# Antibody variants against a YceI family protein

The target is a YceI family protein from Cytophagales, possibly a single domain of it.

Target sequence: MTIIFNYLFTQTRDGFITRVPVRIQAGGLLEKGINLDTFNLNGVDLHQWMGKSLDVDIEGGIYSISGLADQ

The binder is an antibody Fv, with a heavy and a light chain.

Starting design: VH: EVQLVQSGAEVKKPGESLKISCKGSGYNFLKQGIGWVRQMPGKGLEWMGDILPGPNIITYSEKFKVQVTISADKSISTAYLQWSSLKASDTAMYYCARNNDPSEKWFVLGLEYWGQGTLVTVSS VL: DIVMTQTPLSLSVTPGQPASISCRSSQSLLFRNGGNVLHWYLQKPGQSPQLLIYKGSNRASGVPDRFSGSGSGTDFTLKISRVEAEDVGVYYCSQTIEDPYTFGQGTKVEIK

Predicted starting complex, target first:
């Protein structure tokens, strides 16, 4: 399904905080409320996803993000 | 036409429970988030949290996280704001508002359409 | 929390004259890709807030072109080129870049 980045993450001065449990591509589980720095996660720069629609699969309350959704 | 219609004004006593509603129409309720905003008498606006009804993603302002519950009923396109035990300090106008249309190429969570407000009065 | 500071808090304007409202944020509202996550609302007397400007400078649907938004980063301005009687009310700036989303204190605009 398609979910806007801003529903899954919030920006902070130093990076991002997860709003729900997520997996970024094939990465490990990031629990709700985890503070992420500005480093790339699994080759992903989250700044490039800000404000954009993501392709997400939801299973067991975990939001697995495969990447940007098509236009 | 996009409309958000809120439940009517409430007069309650401290300790009572309350659930107020916001019914969305004229758009896909499941794909657009609804935020809740408090306005205390004579004061400005405070964001309380929001809900994306489809996947049931709920976010609270830390200030309101333990004070209220945000929920939605997908079958009737209605979002809710709920207190288990009201306080006199909960006296305020409460607005629901819809987030921006997600079809924009670059989307941010602004509040595009607003309900008419629900006045909640809590007095001992 | 990002603090949004509006100046002035109150403004009396002769009809047909310009008005300007400043909003300053305690942190940058600029996305890495150059967008400003700052919005302006008008709350007319007895009414719900209505969106005027989103993302710094974009007019919402149905908003007259006498309203314009400008600025970037931490300093933003709402201008009304010619104030009309229907423009009275309280103007709020708001940020949605970071939780909790926050509003300025409001600027009350009145007609002299």
């Amino acid at each position: 399904m398609t979910i806007i980045f801003n529903y899954l993450f919030t920006q902070t001065r130093d990076g991002f905080i997860t709003r729900v449990p997520v997996r970024i591509q094939a990465g490990g589980l990031l629990e709700k409320g985890i503070n992420l720095d500005t480093f790339n996660l699994n080759g992903v720069d989250l700044h490039q996803w800000m404000g954009k629609s993501l392709d997400v699969d939801i299973e067991g309350g975990i939001y697995s993000i495969s990447g940007l959704a098509d236009q | 036409e996009v409309q958000l219609v809120q439940s009517g004004a409430e007069v309650k006593k401290p300790g009572e429970s309350l659930k107020i509603s916001c019914k969305g129409s004229g758009y896909n309720f499941l794909k657009q988030g609804i935020g809740w905003v408090r306005q205390m008498p004579g004061k400005g606006l405070e964001w309380m949290g929001d809900i994306l009804p489809g996947p049931n993603i709920i976010t609270y302002s830390e200030k309101f996280k333990v004070q209220v519950t945000i929920s939605a009923d997908k079958s009737i396109s209605t979002a809710y704001l709920q207190w288990s035990s009201l306080k006199a300090s909960d006296t305020a106008m409460y607005y629901c508002a819809r987030n921006n249309d997600p079809s924009e190429k670059w989307f941010v969570l602004g509040l595009e359409y607003w309900g008419q407000g629900t006045l909640v009065t809590v007095s001992s | 929390d990002i603090v949004m500071t509006q100046t002035p808090l109150s403004l009396s304007v002769t009809p047909g004259q310009p008005a300007s409202i400043s909003c300053r944020s305690s942190q940058s509202l600029l996305f890495r890709n150059g967008g400003n996550v700052l919005h302006w609302y008008l709350q007319k007397p007895g009414q719900s807030p209505q969106l005027l400007i989103y993302k710094g400078s974009n007019r919402a649907s149905g908003v007259p072109d006498r309203f314009s938004g400008s600025g970037s980063g931490t300093d933003f301005t709402l201008k009304i080129s010619r104030v009309e009687a229907e423009d009275v009310g309280v103007y709020y700036c708001s940020q949605t870049i970071e939780d909790p989303y926050t509003f300025g204190q409001g600027t009350k605009v009145e007609i002299k």

The site combines a helix carrying N6 and Y7, nonpolar strand residues M1, I3 and I4, a polar stretch around T10 and Q11, and nearby R19, H47, M50, G51 and Y63. Binder residues are marked heavy or light, and unmarked residues belong to the target. Numbering is sequential along each chain.

All structures here are computer models, and every effect on binding is predicted from them rather than measured. Each variant is built on and compared with the current lead, initially the starting design.

## Heavy K105→I

Heavy K105→I is predicted to bind more weakly and is dropped. The CDR-H3 lysine only grazes G51, and the variant cannot be placed reliably, so contacts do not explain the loss.

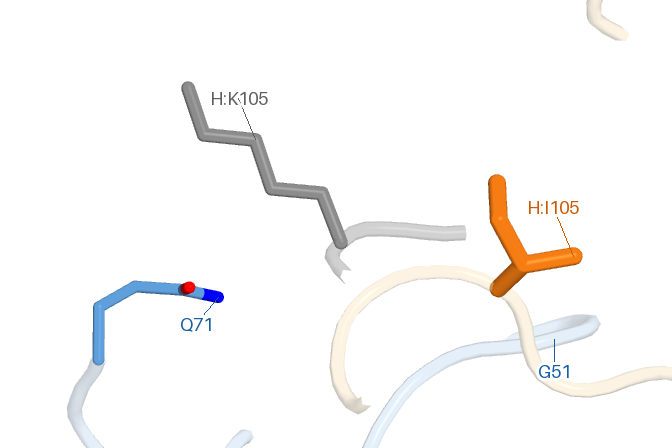
Heavy K105→I near G51 and Q71, overlaid on the earlier pose, with the old side chain gray, the new one orange and target residues blue. Dashes in these pictures mark polar contacts in a single prediction; only those that persist from model to model count as bonds in the text.

## Heavy L52→E

With heavy L52→E, the modelled interface deteriorates, so leucine stays. This CDR-H2 residue rests against Y7. The variant's pose is uncertain, but a charged carboxylate is plausibly a poor replacement for hydrocarbon beside an aromatic ring.

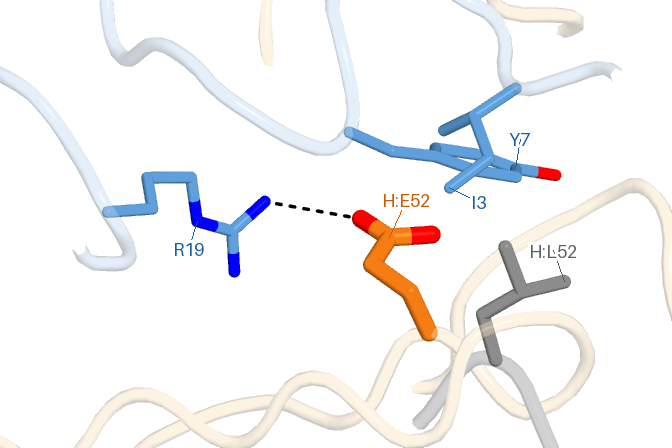
Heavy L52→E with target I3, Y7 and R19.

## Light F31→D

Light F31→D is predicted to bind more tightly and becomes the current lead. The CDR-L1 phenylalanine lies against M50, whereas aspartate only brushes Q11 and M50. Since the gain comes with less packing, a small polar group may suit this spot better than a ring.

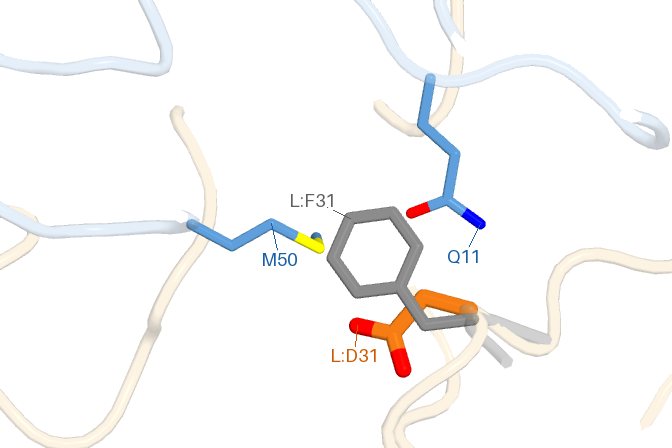
Light F31→D beside Q11 and M50, with the old binder overlaid on the new pose.

## Heavy I57→Y and light R32→Y

Together, heavy I57→Y and light R32→Y are predicted to be very harmful, and neither is kept. In the current lead, heavy I57 in CDR-H2 contacts I3 and Y63, while light R32 in CDR-L1 lies against H47 and hydrogen-bonds to it. No dependable pose emerges for the variant, and either tyrosine, or both, could be responsible.

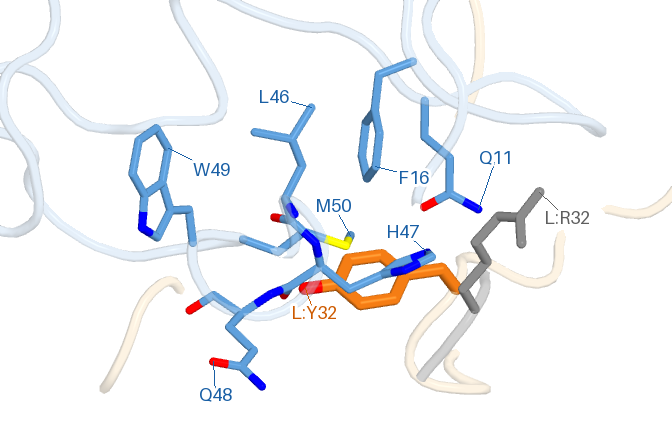
Light R32→Y overlaid on the earlier pose, with target residues including Q11, H47 and M50.

## Heavy N99→R

The heavy N99→R variant is predicted to bind much more weakly and is discarded. The CDR-H3 asparagine hydrogen-bonds to Y7. Long, charged arginine may not fit where a short amide does, though there is no trustworthy pose to confirm this.

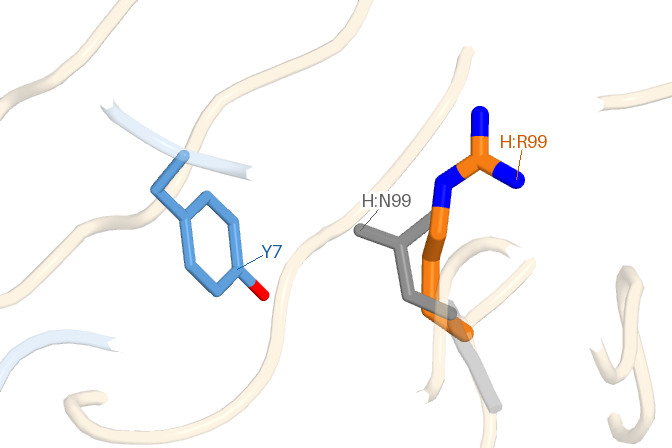
Heavy N99→R beside target Y7.

## Heavy Q32→I and light I97→Y

The modelled interface improves with heavy Q32→I plus light I97→Y, and both join the current lead. Heavy 32, in CDR-H1, only skims Y7 before and after. In CDR-L3, light Y97 keeps the isoleucine's contact with Q11 and also reaches T12, hydrogen-bonding to its backbone. Elsewhere, heavy F107 settles against Y7 and light D31 against M50. The tyrosine's reach is a possible explanation, but the two mutations' contributions cannot be separated.

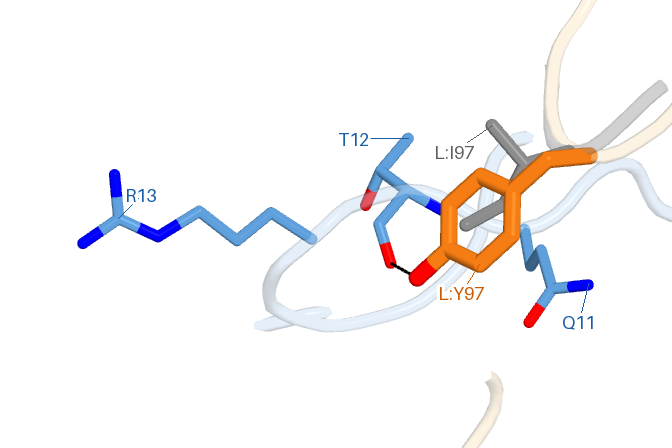
Light I97→Y with target Q11, T12 and R13.

## Light Y97→V

Light Y97→V is predicted to be harmful, so tyrosine remains. Valine loses both the packing and the hydrogen bond at T12 and scarcely reaches Q11. A short, branched side chain seems unable to span this part of the target.

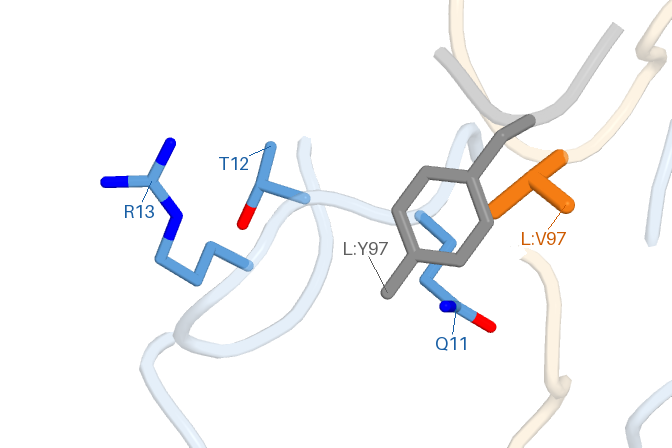
Light Y97→V with target Q11, T12 and R13.

## Light E98→Q

For light E98→Q, the prediction is tighter binding, and the mutation is carried forward. The CDR-L3 glutamate sits loosely along T10 to R13, whereas glutamine hydrogen-bonds to the Q11 backbone. The two are similar in size, but an amide can donate a hydrogen bond and a carboxylate cannot, which may explain the gain.

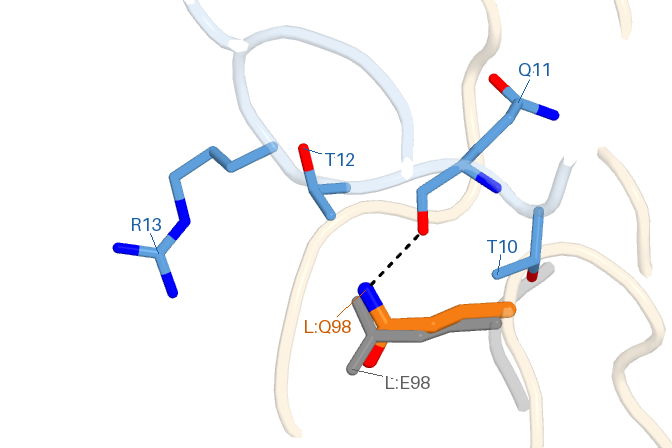
Light E98→Q alongside target T10 to R13.

## Heavy P55→V and light V37→S

When heavy P55→V is paired with light V37→S, the modelled interface deteriorates sharply, and both are set aside. Valine in CDR-H2 preserves the proline's contacts with M1 and I3 and its backbone hydrogen bond to Y63, and adds contact with I58. Light 37, in CDR-L1, stays at the fringe of Q11. These contacts neither explain the loss nor single out a mutation.

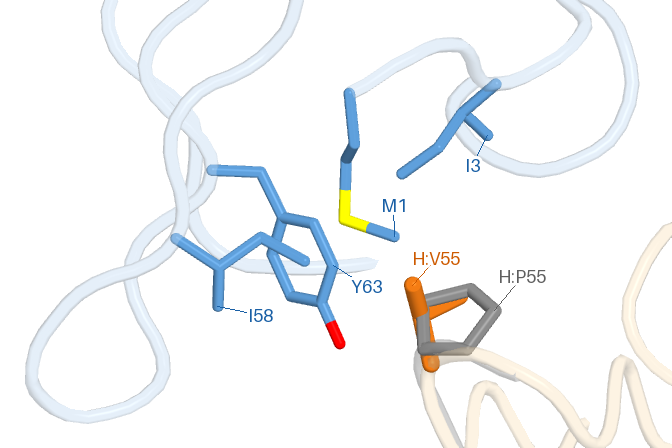
Heavy P55→V among target M1, I3, I58 and Y63.

## Light D99→E

Light D99→E is predicted to bind more weakly, so aspartate is retained. Either CDR-L3 acid touches T10, hydrogen-bonds to it through the binder backbone and forms a salt bridge with R19. Glutamate adds packing against R19, and heavy T59 gains a hydrogen bond to that arginine. The loss is not evident from the contacts, though a longer, more flexible side chain may cost more to hold in place.

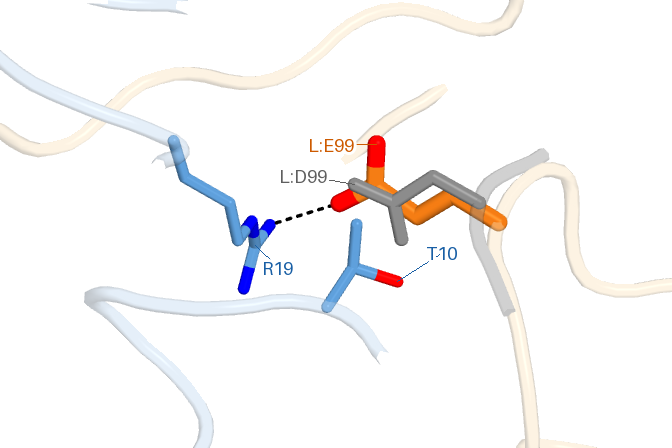
Light D99→E with target T10 and R19.

## Heavy P102→Y

Heavy P102→Y leaves predicted binding about the same and is not adopted. The CDR-H3 tyrosine keeps the proline's contact with I4 and adds a hydrogen bond to the G51 backbone. However, heavy F107 loses its packing against I4, N6 and Y7, so the changes may cancel.

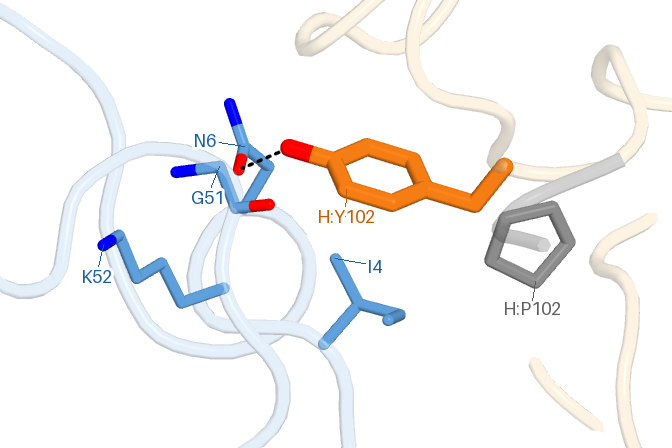
Heavy P102→Y with target I4, N6, G51 and K52.

## Light R32→V

Light R32→V is predicted to be harmless but no real help, and the current lead keeps arginine. Valine gives up the hydrogen bond to H47 while still touching that residue, and also meets M50. The added nonpolar contact may compensate.

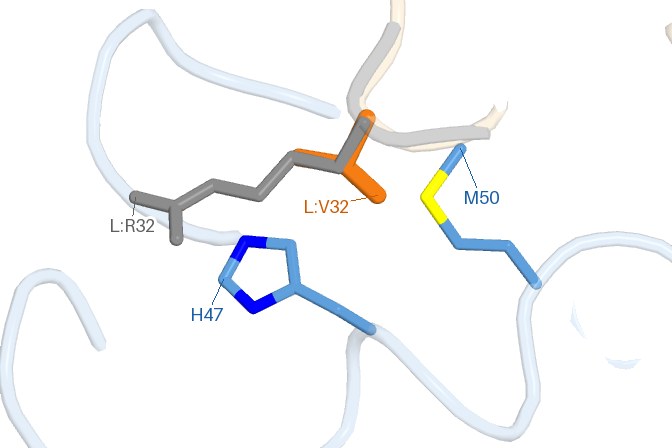
Light R32→V beside target H47 and M50.

## Heavy W106→N

Heavy W106→N is predicted to be helpful and enters the current lead. Neither residue at this CDR-H3 position makes lasting contact with the target. Nearby, heavy N99 gains packing against Y7, while heavy F107 loses it there and gains it at G51. The effect is probably indirect, perhaps through the shape of the loop.

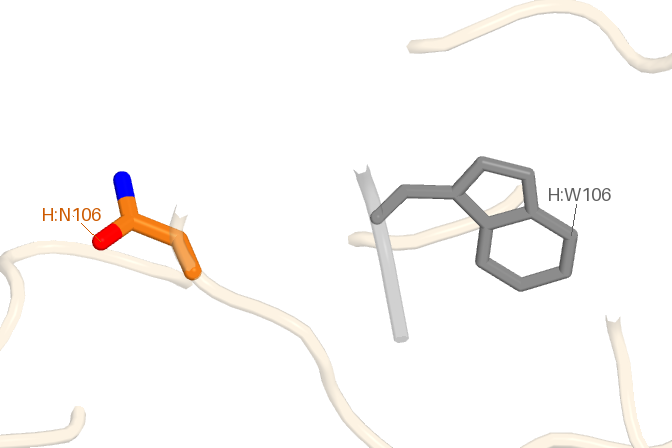
Heavy W106→N, with the old binder overlaid on the new pose and no target residue close enough to draw.

## Light Y97→F

With light Y97→F, predicted binding is essentially unchanged, and tyrosine stays. Phenylalanine retains the packing and backbone-to-backbone hydrogen bond with Q11, and rests against T12 without hydrogen-bonding to it. Considered alongside valine, this suggests that the ring matters more than the hydroxyl.

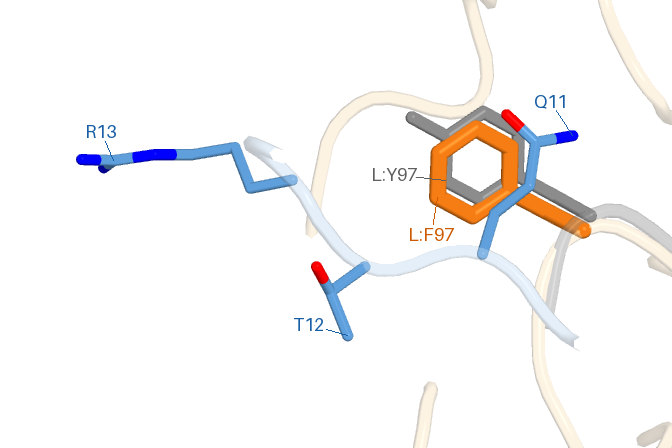
Light Y97→F with target Q11, T12 and R13.

## Light D31→Y

Light D31→Y is predicted to bind far more weakly and is rejected. Tyrosine reaches G51 as well as M50, and the binder shifts. Heavy L52 gains contact with I3, heavy I57 with Y7, and heavy T59 hydrogen-bonds to R19. Lost are the salt bridge from heavy D50 to R19 and the packing of heavy N99 against Y7 and heavy F107 against G51. Phenylalanine also trails aspartate here, so aromatic bulk may disturb how the antibody sits.

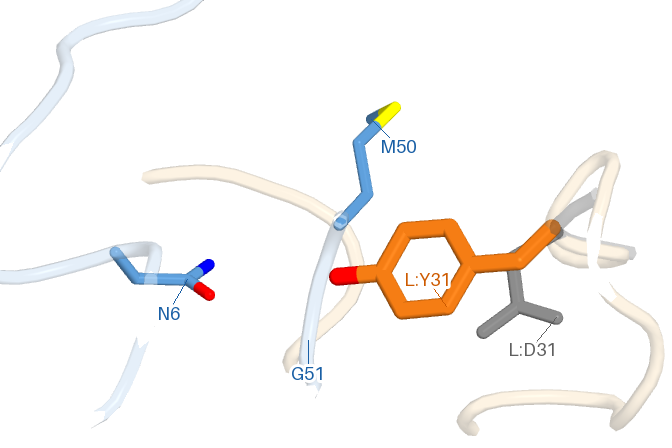
Light D31→Y near N6, M50 and G51, with the old binder overlaid on the new pose.

## The final design

The best design carries heavy Q32→I and W106→N with light F31→D, I97→Y and E98→Q. It is predicted to bind much more tightly than the start, and its interface is modelled with confidence.

Final design: VH: EVQLVQSGAEVKKPGESLKISCKGSGYNFLKIGIGWVRQMPGKGLEWMGDILPGPNIITYSEKFKVQVTISADKSISTAYLQWSSLKASDTAMYYCARNNDPSEKNFVLGLEYWGQGTLVTVSS VL: DIVMTQTPLSLSVTPGQPASISCRSSQSLLDRNGGNVLHWYLQKPGQSPQLLIYKGSNRASGVPDRFSGSGSGTDFTLKISRVEAEDVGVYYCSQTYQDPYTFGQGTKVEIK

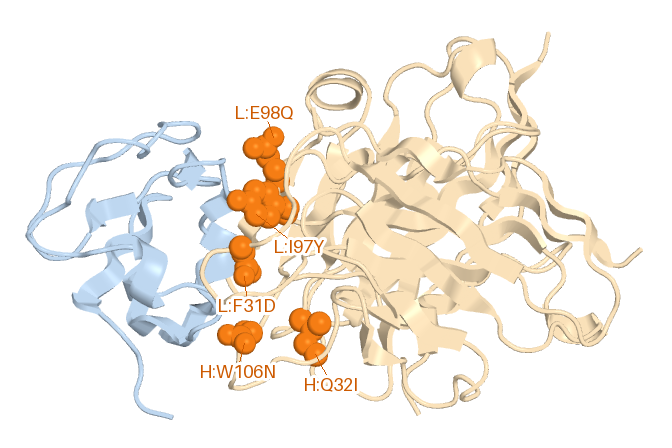
The final complex, with the target pale blue, the binder pale orange and side chains that differ from the start as orange spheres.

## What this target wants from a binder

Around Y7, the predictions favor nonpolar heavy L52 and the short amide of heavy N99, accompanied by heavy L109 and the backbone of heavy G33. Heavy P55, I57, P102 and F107 cover the nonpolar patch of M1, I3 and I4.

Along T10 to T12, they favor an aromatic ring at light 97, a neutral amide at light 98 and aspartate at light 99, which joins heavy D50 in pairing with R19. Near M50, light 31 does best as aspartate, while light 32 accepts arginine or valine. Away from direct contact, asparagine is preferred to tryptophan at heavy 106.

The models argue against rings at light 31, valine at light 97, a longer acid at light 99, glutamate at heavy 52, arginine at heavy 99 and isoleucine at heavy 105. They also disfavor two pairs: heavy I57→Y with light R32→Y, and heavy P55→V with light V37→S. Extra contacts alone do not ensure tighter predicted binding, so each side chain is best judged by its effect on the whole interface.